# Mutating a minibinder against a Kosmotoga hydrogenase maturation protease

The target is a hydrogenase maturation protease from Kosmotoga, possibly just one domain of it.

Target sequence: MKLRKRQVLFVGLGNPLRSDDTAGLLIIDRILEFPLSENWKAVKCYQTPENYLDALSKGKHDVIVFIDTVQGIEENYRIYEKEEIRDFSFSTHSFGLASIIDFLNRKKRFEIYLVGLRPAVLSLGTTLSLEMKRIIETIVKGFERECRK

Starting minibinder: HKSPQLQYSEFLGEQIREIKRRGLADTPEGKILIAQAVAMMRKLIRRASDPEPYRRALEEALA

All structures and binding effects described here are computed predictions, not measurements.

## Q7E and M40Y

In the starting design, our initial baseline, binder Gln7 rests against target Phe103 and hydrogen-bonds to Lys107, while binder Met40 lies against target Glu50. With Q7E and M40Y, predicted engagement of the target wanes. No reliable bound structure emerges. Glutamate could in principle pair with Lys107, but its charge may suit Phe103 poorly, or the tyrosine may be too bulky.

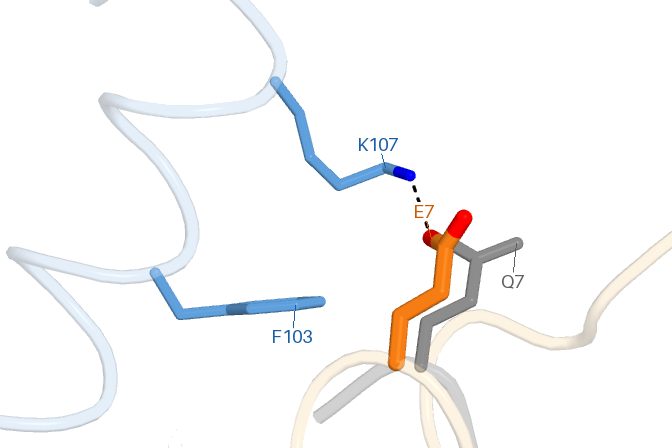
Q7E beside target Phe103 and Lys107, with the old side chain gray, the new one orange and target residues blue. Only one of the repeated predictions is pictured each time, with dashes for its possible hydrogen bonds; only those that persist from model to model count as bonds in the text.

## F11Y and E14M

On the binder's first helix, Phe11 packs against target Asp102, Phe103 and Arg106, and Glu14 forms a salt bridge with that arginine. The F11Y/E14M mutant is predicted to perform about like the baseline, which stays. Tyr11 keeps the same neighbors, while Met14 makes no lasting contact. This suggests that either aromatic ring fits and the salt bridge is dispensable.

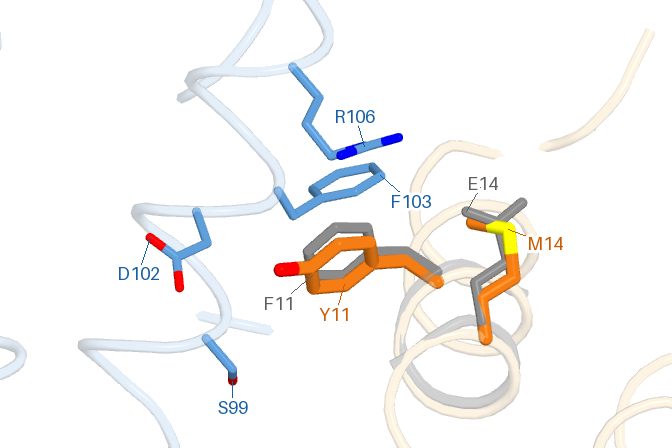
F11Y and E14M with target Asp102, Phe103 and Arg106.

## Y8R and E29K

Binder Tyr8 nestles among target Glu50, Leu53, Ser99, Ile100 and Phe103, hydrogen-bonding to Ser99. On the binder's second helix, Glu29 touches target Phe90. Together, Y8R and E29K seem to hurt predicted binding badly, and the model cannot place the binder with confidence. Putting a charge into the largely hydrophobic site of Tyr8 is the likelier cause, though it is not tested alone.

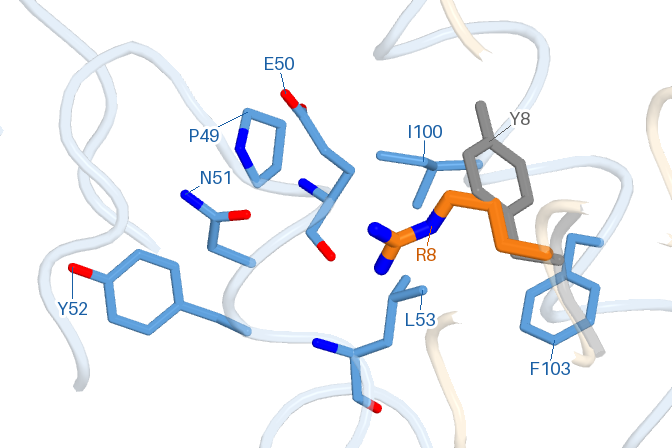
Y8R, overlaid on the baseline pose, with target Glu50, Leu53, Ile100 and Phe103.

## Q7D and Q15E

Binder Gln7 contacts target Phe103 and Lys107, whereas binder Gln15 has no steady partner. The Q7D/Q15E mutant is predicted to associate less readily than the baseline, and its docking is uncertain. Both acids tried at position 7 accompany a decline, hinting that a neutral amide suits it better.

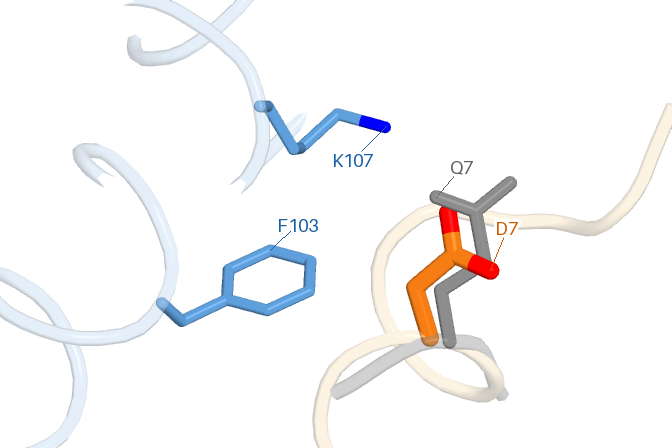
Q7D, overlaid on the baseline pose, with target Phe103 and Lys107.

## L12P and R47I

Binder Leu12 only grazes target Ser99. Binder Arg47, on the second helix, forms a salt bridge with target Glu50 and a hydrogen bond with Asn51. L12P with R47I likely disfavors complex formation strongly, according to the prediction. No dependable pose results. Proline may disrupt the first helix, and isoleucine offers nothing to the polar partners of Arg47.

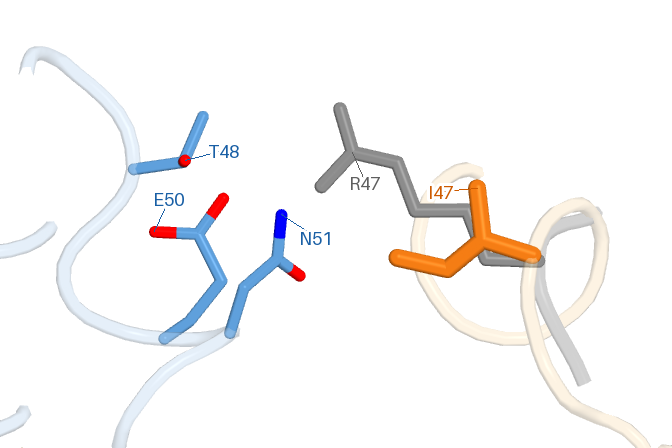
R47I, overlaid on the baseline pose, with target Thr48, Glu50 and Asn51.

## L12Y and E29K

These mutations replace binder Leu12, at the fringe of target Ser99, and binder Glu29, against target Phe90. Predicted engagement falls sharply, leaving the binding geometry unresolved. Tyrosine may crowd the interface, but E29K now appears in two heavy losses and could share the blame.

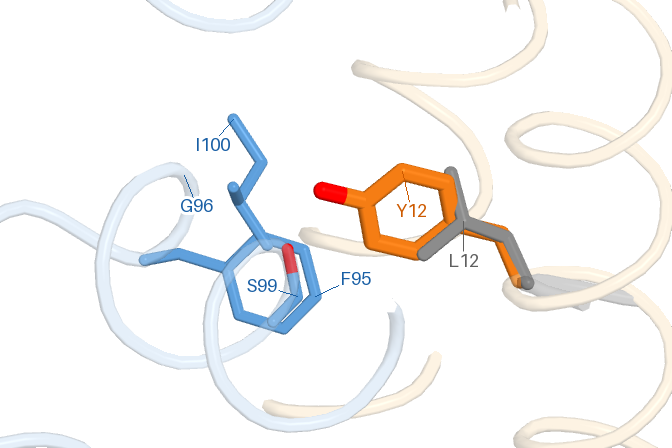
L12Y, overlaid on the baseline pose, with target Phe95, Gly96, Ser99 and Ile100.

## F11L and R47Y

F11L removes the binder's ring from beside target Asp102, Phe103 and Arg106, and R47Y replaces its polar link to target Glu50 and Asn51. The mutant is predicted to underperform the baseline by a wide margin, with no trustworthy complex. Leucine may cover the patch less well than a flat ring, and tyrosine may be awkward at position 47.

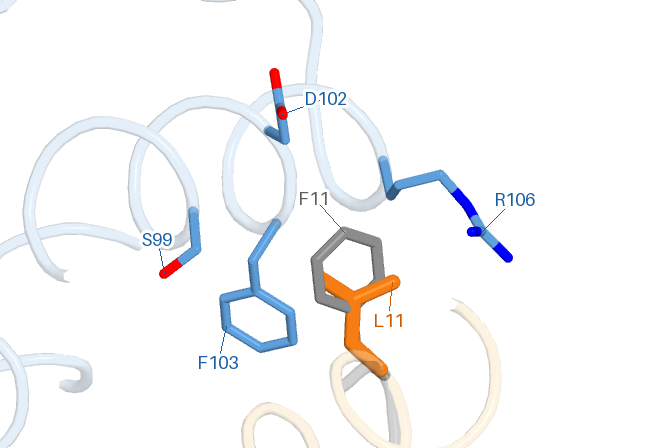
F11L, overlaid on the baseline pose, with target Asp102, Phe103 and Arg106.

## E29Y and M40E

On the binder's second helix, Glu29 meets target Phe90 and Met40 meets target Glu50. E29Y with M40E seems to hurt binding in the model, and the binder's placement is uncertain. Repulsion between the new Glu40 and target Glu50 is a plausible contributor.

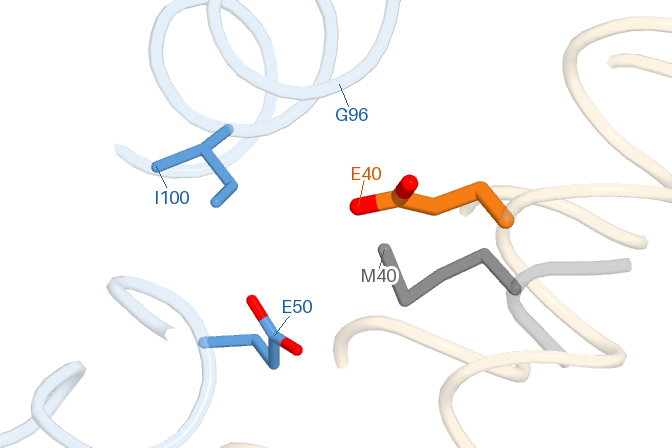
M40E with target Glu50, Gly96 and Ile100.

## P4K and A37Q

Binder Pro4, at the start of the first helix, sits on target Leu53 and Asp54, while binder Ala37 brushes target Phe95. The P4K/A37Q mutant is expected to associate far less readily than the baseline. It yields no convincing pose. Lysine may trade away a compact nonpolar contact, or glutamine may not fit where alanine does.

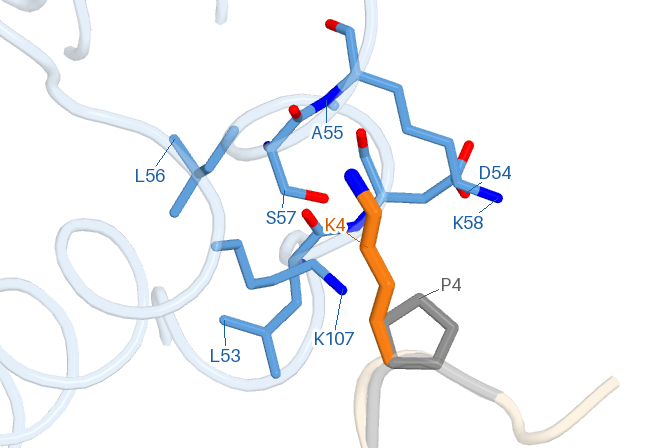
P4K, overlaid on the baseline pose, with target Leu53, Asp54, Ser57 and Lys58.

## E29R and Q36G

Binder Glu29 and Gln36 lean on target Phe90 and Phe95, respectively. By prediction, E29R with Q36G likely favors complex formation, and this mutant becomes the baseline. Arg29 has no stable contact, and Gly36 scarcely reaches Phe95, so the contacts do not explain the gain. Removing the glutamine might let the helix settle closer. Positive charge at position 29 is a doubtful explanation, given the E29K mutants.

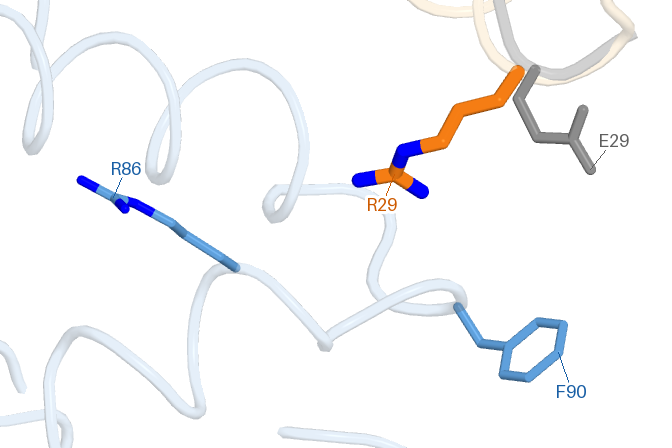
E29R with target Arg86 and Phe90.

## F11I and R47F

In the new baseline, binder Phe11 still covers target Asp102, Phe103 and Arg106, while binder Arg47 hydrogen-bonds to target Asn51 without its earlier salt bridge. With F11I and R47F, predicted engagement drops steeply and no credible pose remains. As with F11L/R47Y, either the loss of the ring at position 11 or the arrival of one at 47 could be responsible.

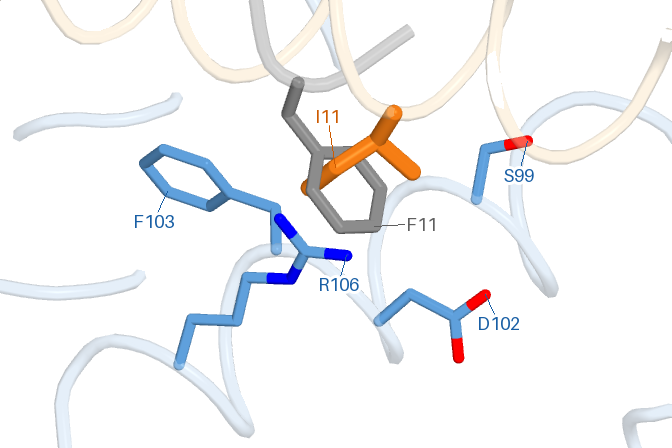
F11I with target Asp102, Phe103 and Arg106.

## Q15R and R47N

Binder Gln15 lacks a consistent partner, and binder Arg47 reaches target Asn51. The Q15R/R47N mutant is predicted to outperform the baseline and replaces it. Arg15 forms a salt bridge with target Asp102, while Asn47 makes only glancing contact with Asn51. The new charge pair is the likelier source of the gain. Arg47 appears dispensable, so the earlier losses there may reflect hydrophobic replacements or their companion mutations.

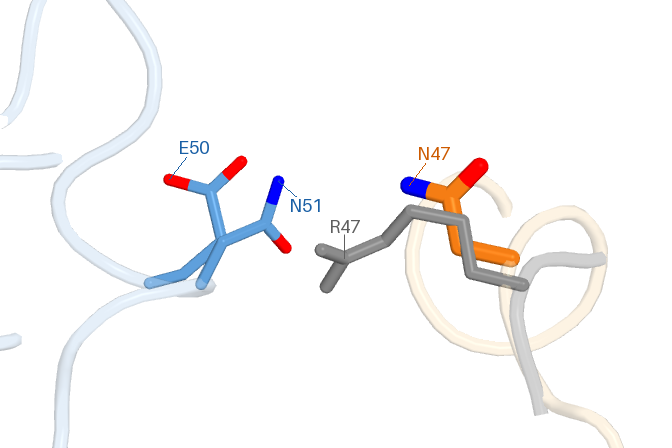
R47N with target Glu50 and Asn51.

## H1S and A37S

Binder His1 lies in the terminal loop without a steady contact, and binder Ala37 now packs against target Phe95. H1S with A37S seems to matter little for predicted binding, so the baseline stands. Ser37 hardly touches Phe95, and binder Tyr8 loses its hydrogen bond to target Ser99. Neither interaction appears essential here.

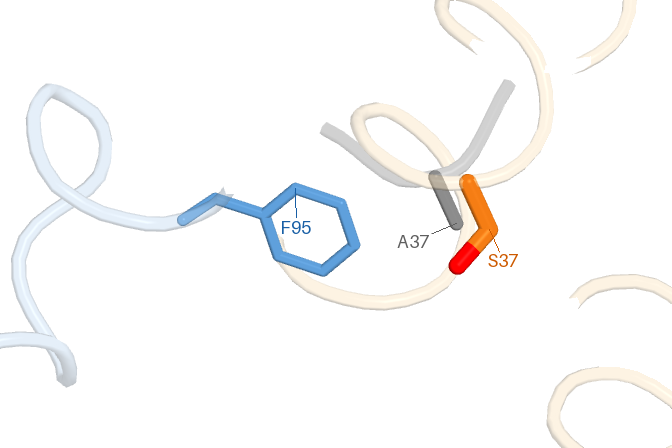
A37S with target Phe95.

## P4R and K43L

Binder Pro4 rests on target Leu53 and Asp54, and binder Lys43, on the second helix, forms a salt bridge with target Glu50. The P4R/K43L mutant is predicted to associate less readily than the baseline.

Arg4 keeps the packing and adds a salt bridge to target Asp54 and a hydrogen bond to Ser57, but approaches the like-charged Lys58. Leu43 barely reaches Glu50. Hydrogen bonds from binder Gln5 to the target Glu50 backbone and from binder Gln7 to target Lys107 also disappear. These costs apparently outweigh the new bonds.

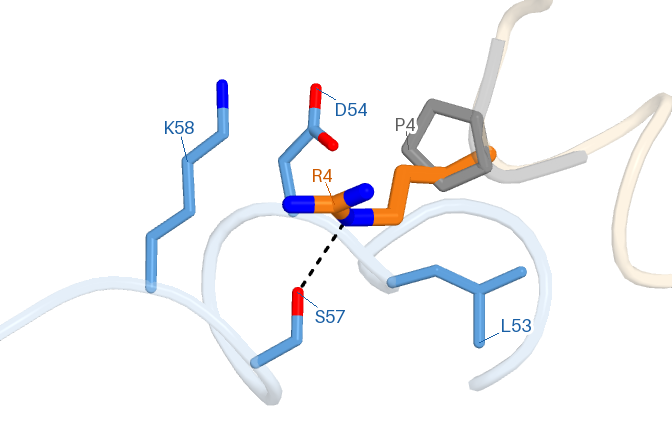
P4R with target Leu53, Asp54, Ser57 and Lys58.

## Y8F and F11R

Binder Tyr8 fills the site around target Leu53, Ile100 and Phe103 and hydrogen-bonds to Ser99. Binder Phe11 lies against target Asp102, Phe103 and Arg106. Y8F with F11R likely disfavors complex formation heavily in the model.

Phe8 keeps the packing but loses the hydrogen bond. Arg11 pairs with Asp102, yet leaves Phe103 and presses against the positive Arg106. Since the H1S/A37S mutant tolerates losing the Ser99 bond, F11R is the stronger suspect.

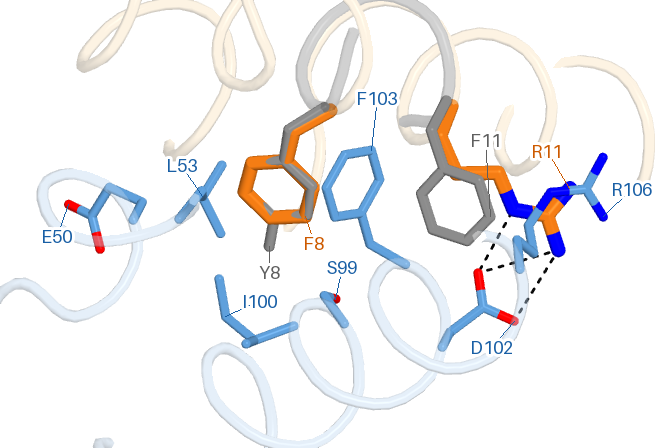
Y8F and F11R with target Leu53, Ser99, Ile100, Asp102, Phe103 and Arg106.

## P4L and L33E

Binder Pro4 contacts target Leu53 and Asp54, and binder Leu33 contacts target Phe95. With P4L and L33E, predicted engagement intensifies, and both mutations are carried forward. Leu4 packs on the same residues as proline, while Glu33 largely lets go of Phe95. Leucine may fit Leu53 better without introducing a charge, although the two mutations cannot be separated.

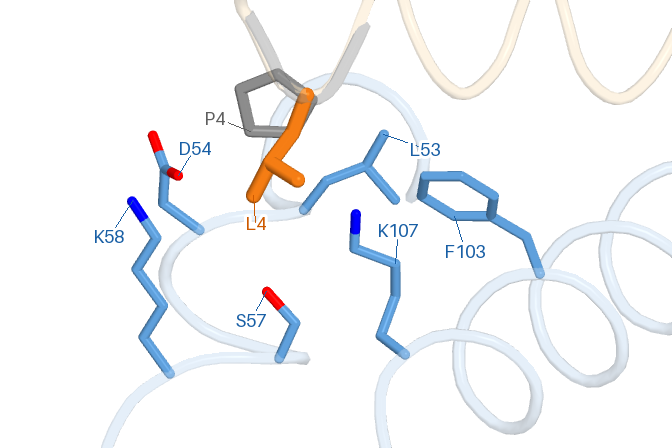
P4L with target Leu53, Asp54, Ser57 and Lys58.

## L4E and Y8V

Binder Leu4 lies on target Leu53 and Asp54, next to the site that binder Tyr8 occupies between target Leu53, Ile100 and Phe103. The L4E/Y8V mutant is predicted to fall far below the baseline, with no reliable docking. Glutamate may repel Asp54, and valine is probably too small to replace the ring.

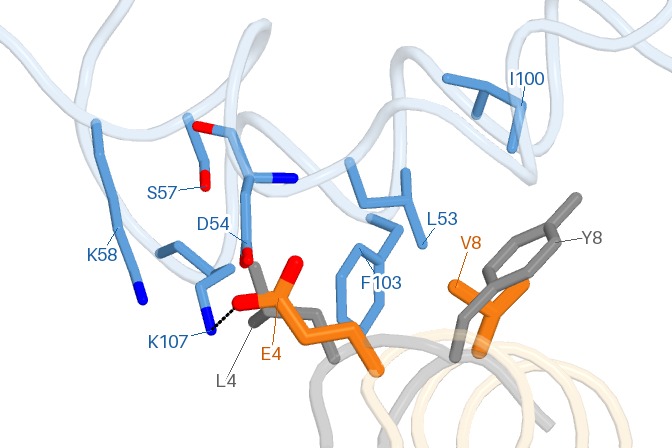
L4E and Y8V with target Leu53, Asp54, Ile100 and Phe103.

## The resulting design

The best design carries P4L, Q15R, E29R, L33E, Q36G and R47N. It is predicted to bind far better than the starting design, with a confidently modelled interface.

Final sequence: HKSLQLQYSEFLGERIREIKRRGLADTPRGKIEIAGAVAMMRKLIRNASDPEPYRRALEEALA

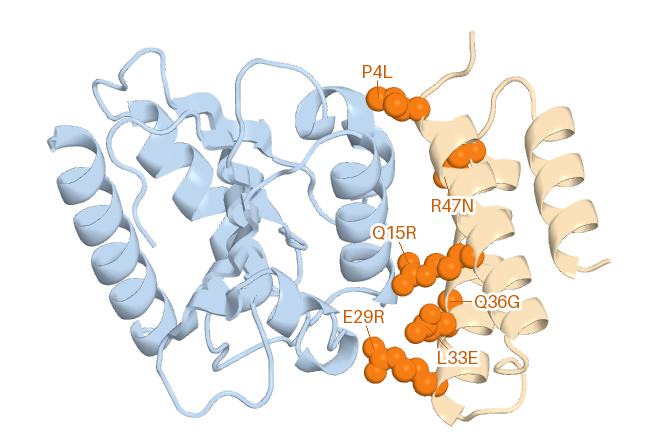
The whole final complex, with the target pale blue, the binder pale orange and side chains that differ from the start as orange spheres.

## What this target wants from a binder

The predictions favor an interface carried mainly by the binder's first helix. They favor aromatic rings at position 8, against target Leu53, Ile100 and Phe103, and at position 11, against target Asp102, Phe103 and Arg106, where phenylalanine or tyrosine serves. Position 4 suits a nonpolar residue such as leucine over target Leu53.

Polar contacts surround this core: binder Gln5 to the target Glu50 backbone, Gln7 to target Lys107, and Arg15 to target Asp102. The second helix contributes Met40 packing and a Lys43 salt bridge, both with target Glu50. Close contact with target Phe90 and Phe95 appears optional.

The predictions argue against losing either ring, and against charges at position 4, acids at 7, proline or tyrosine at 12, tyrosine or glutamate at 40, and large hydrophobic or aromatic residues at 47. Because every mutation is tested in a pair, each of these preferences remains an inference.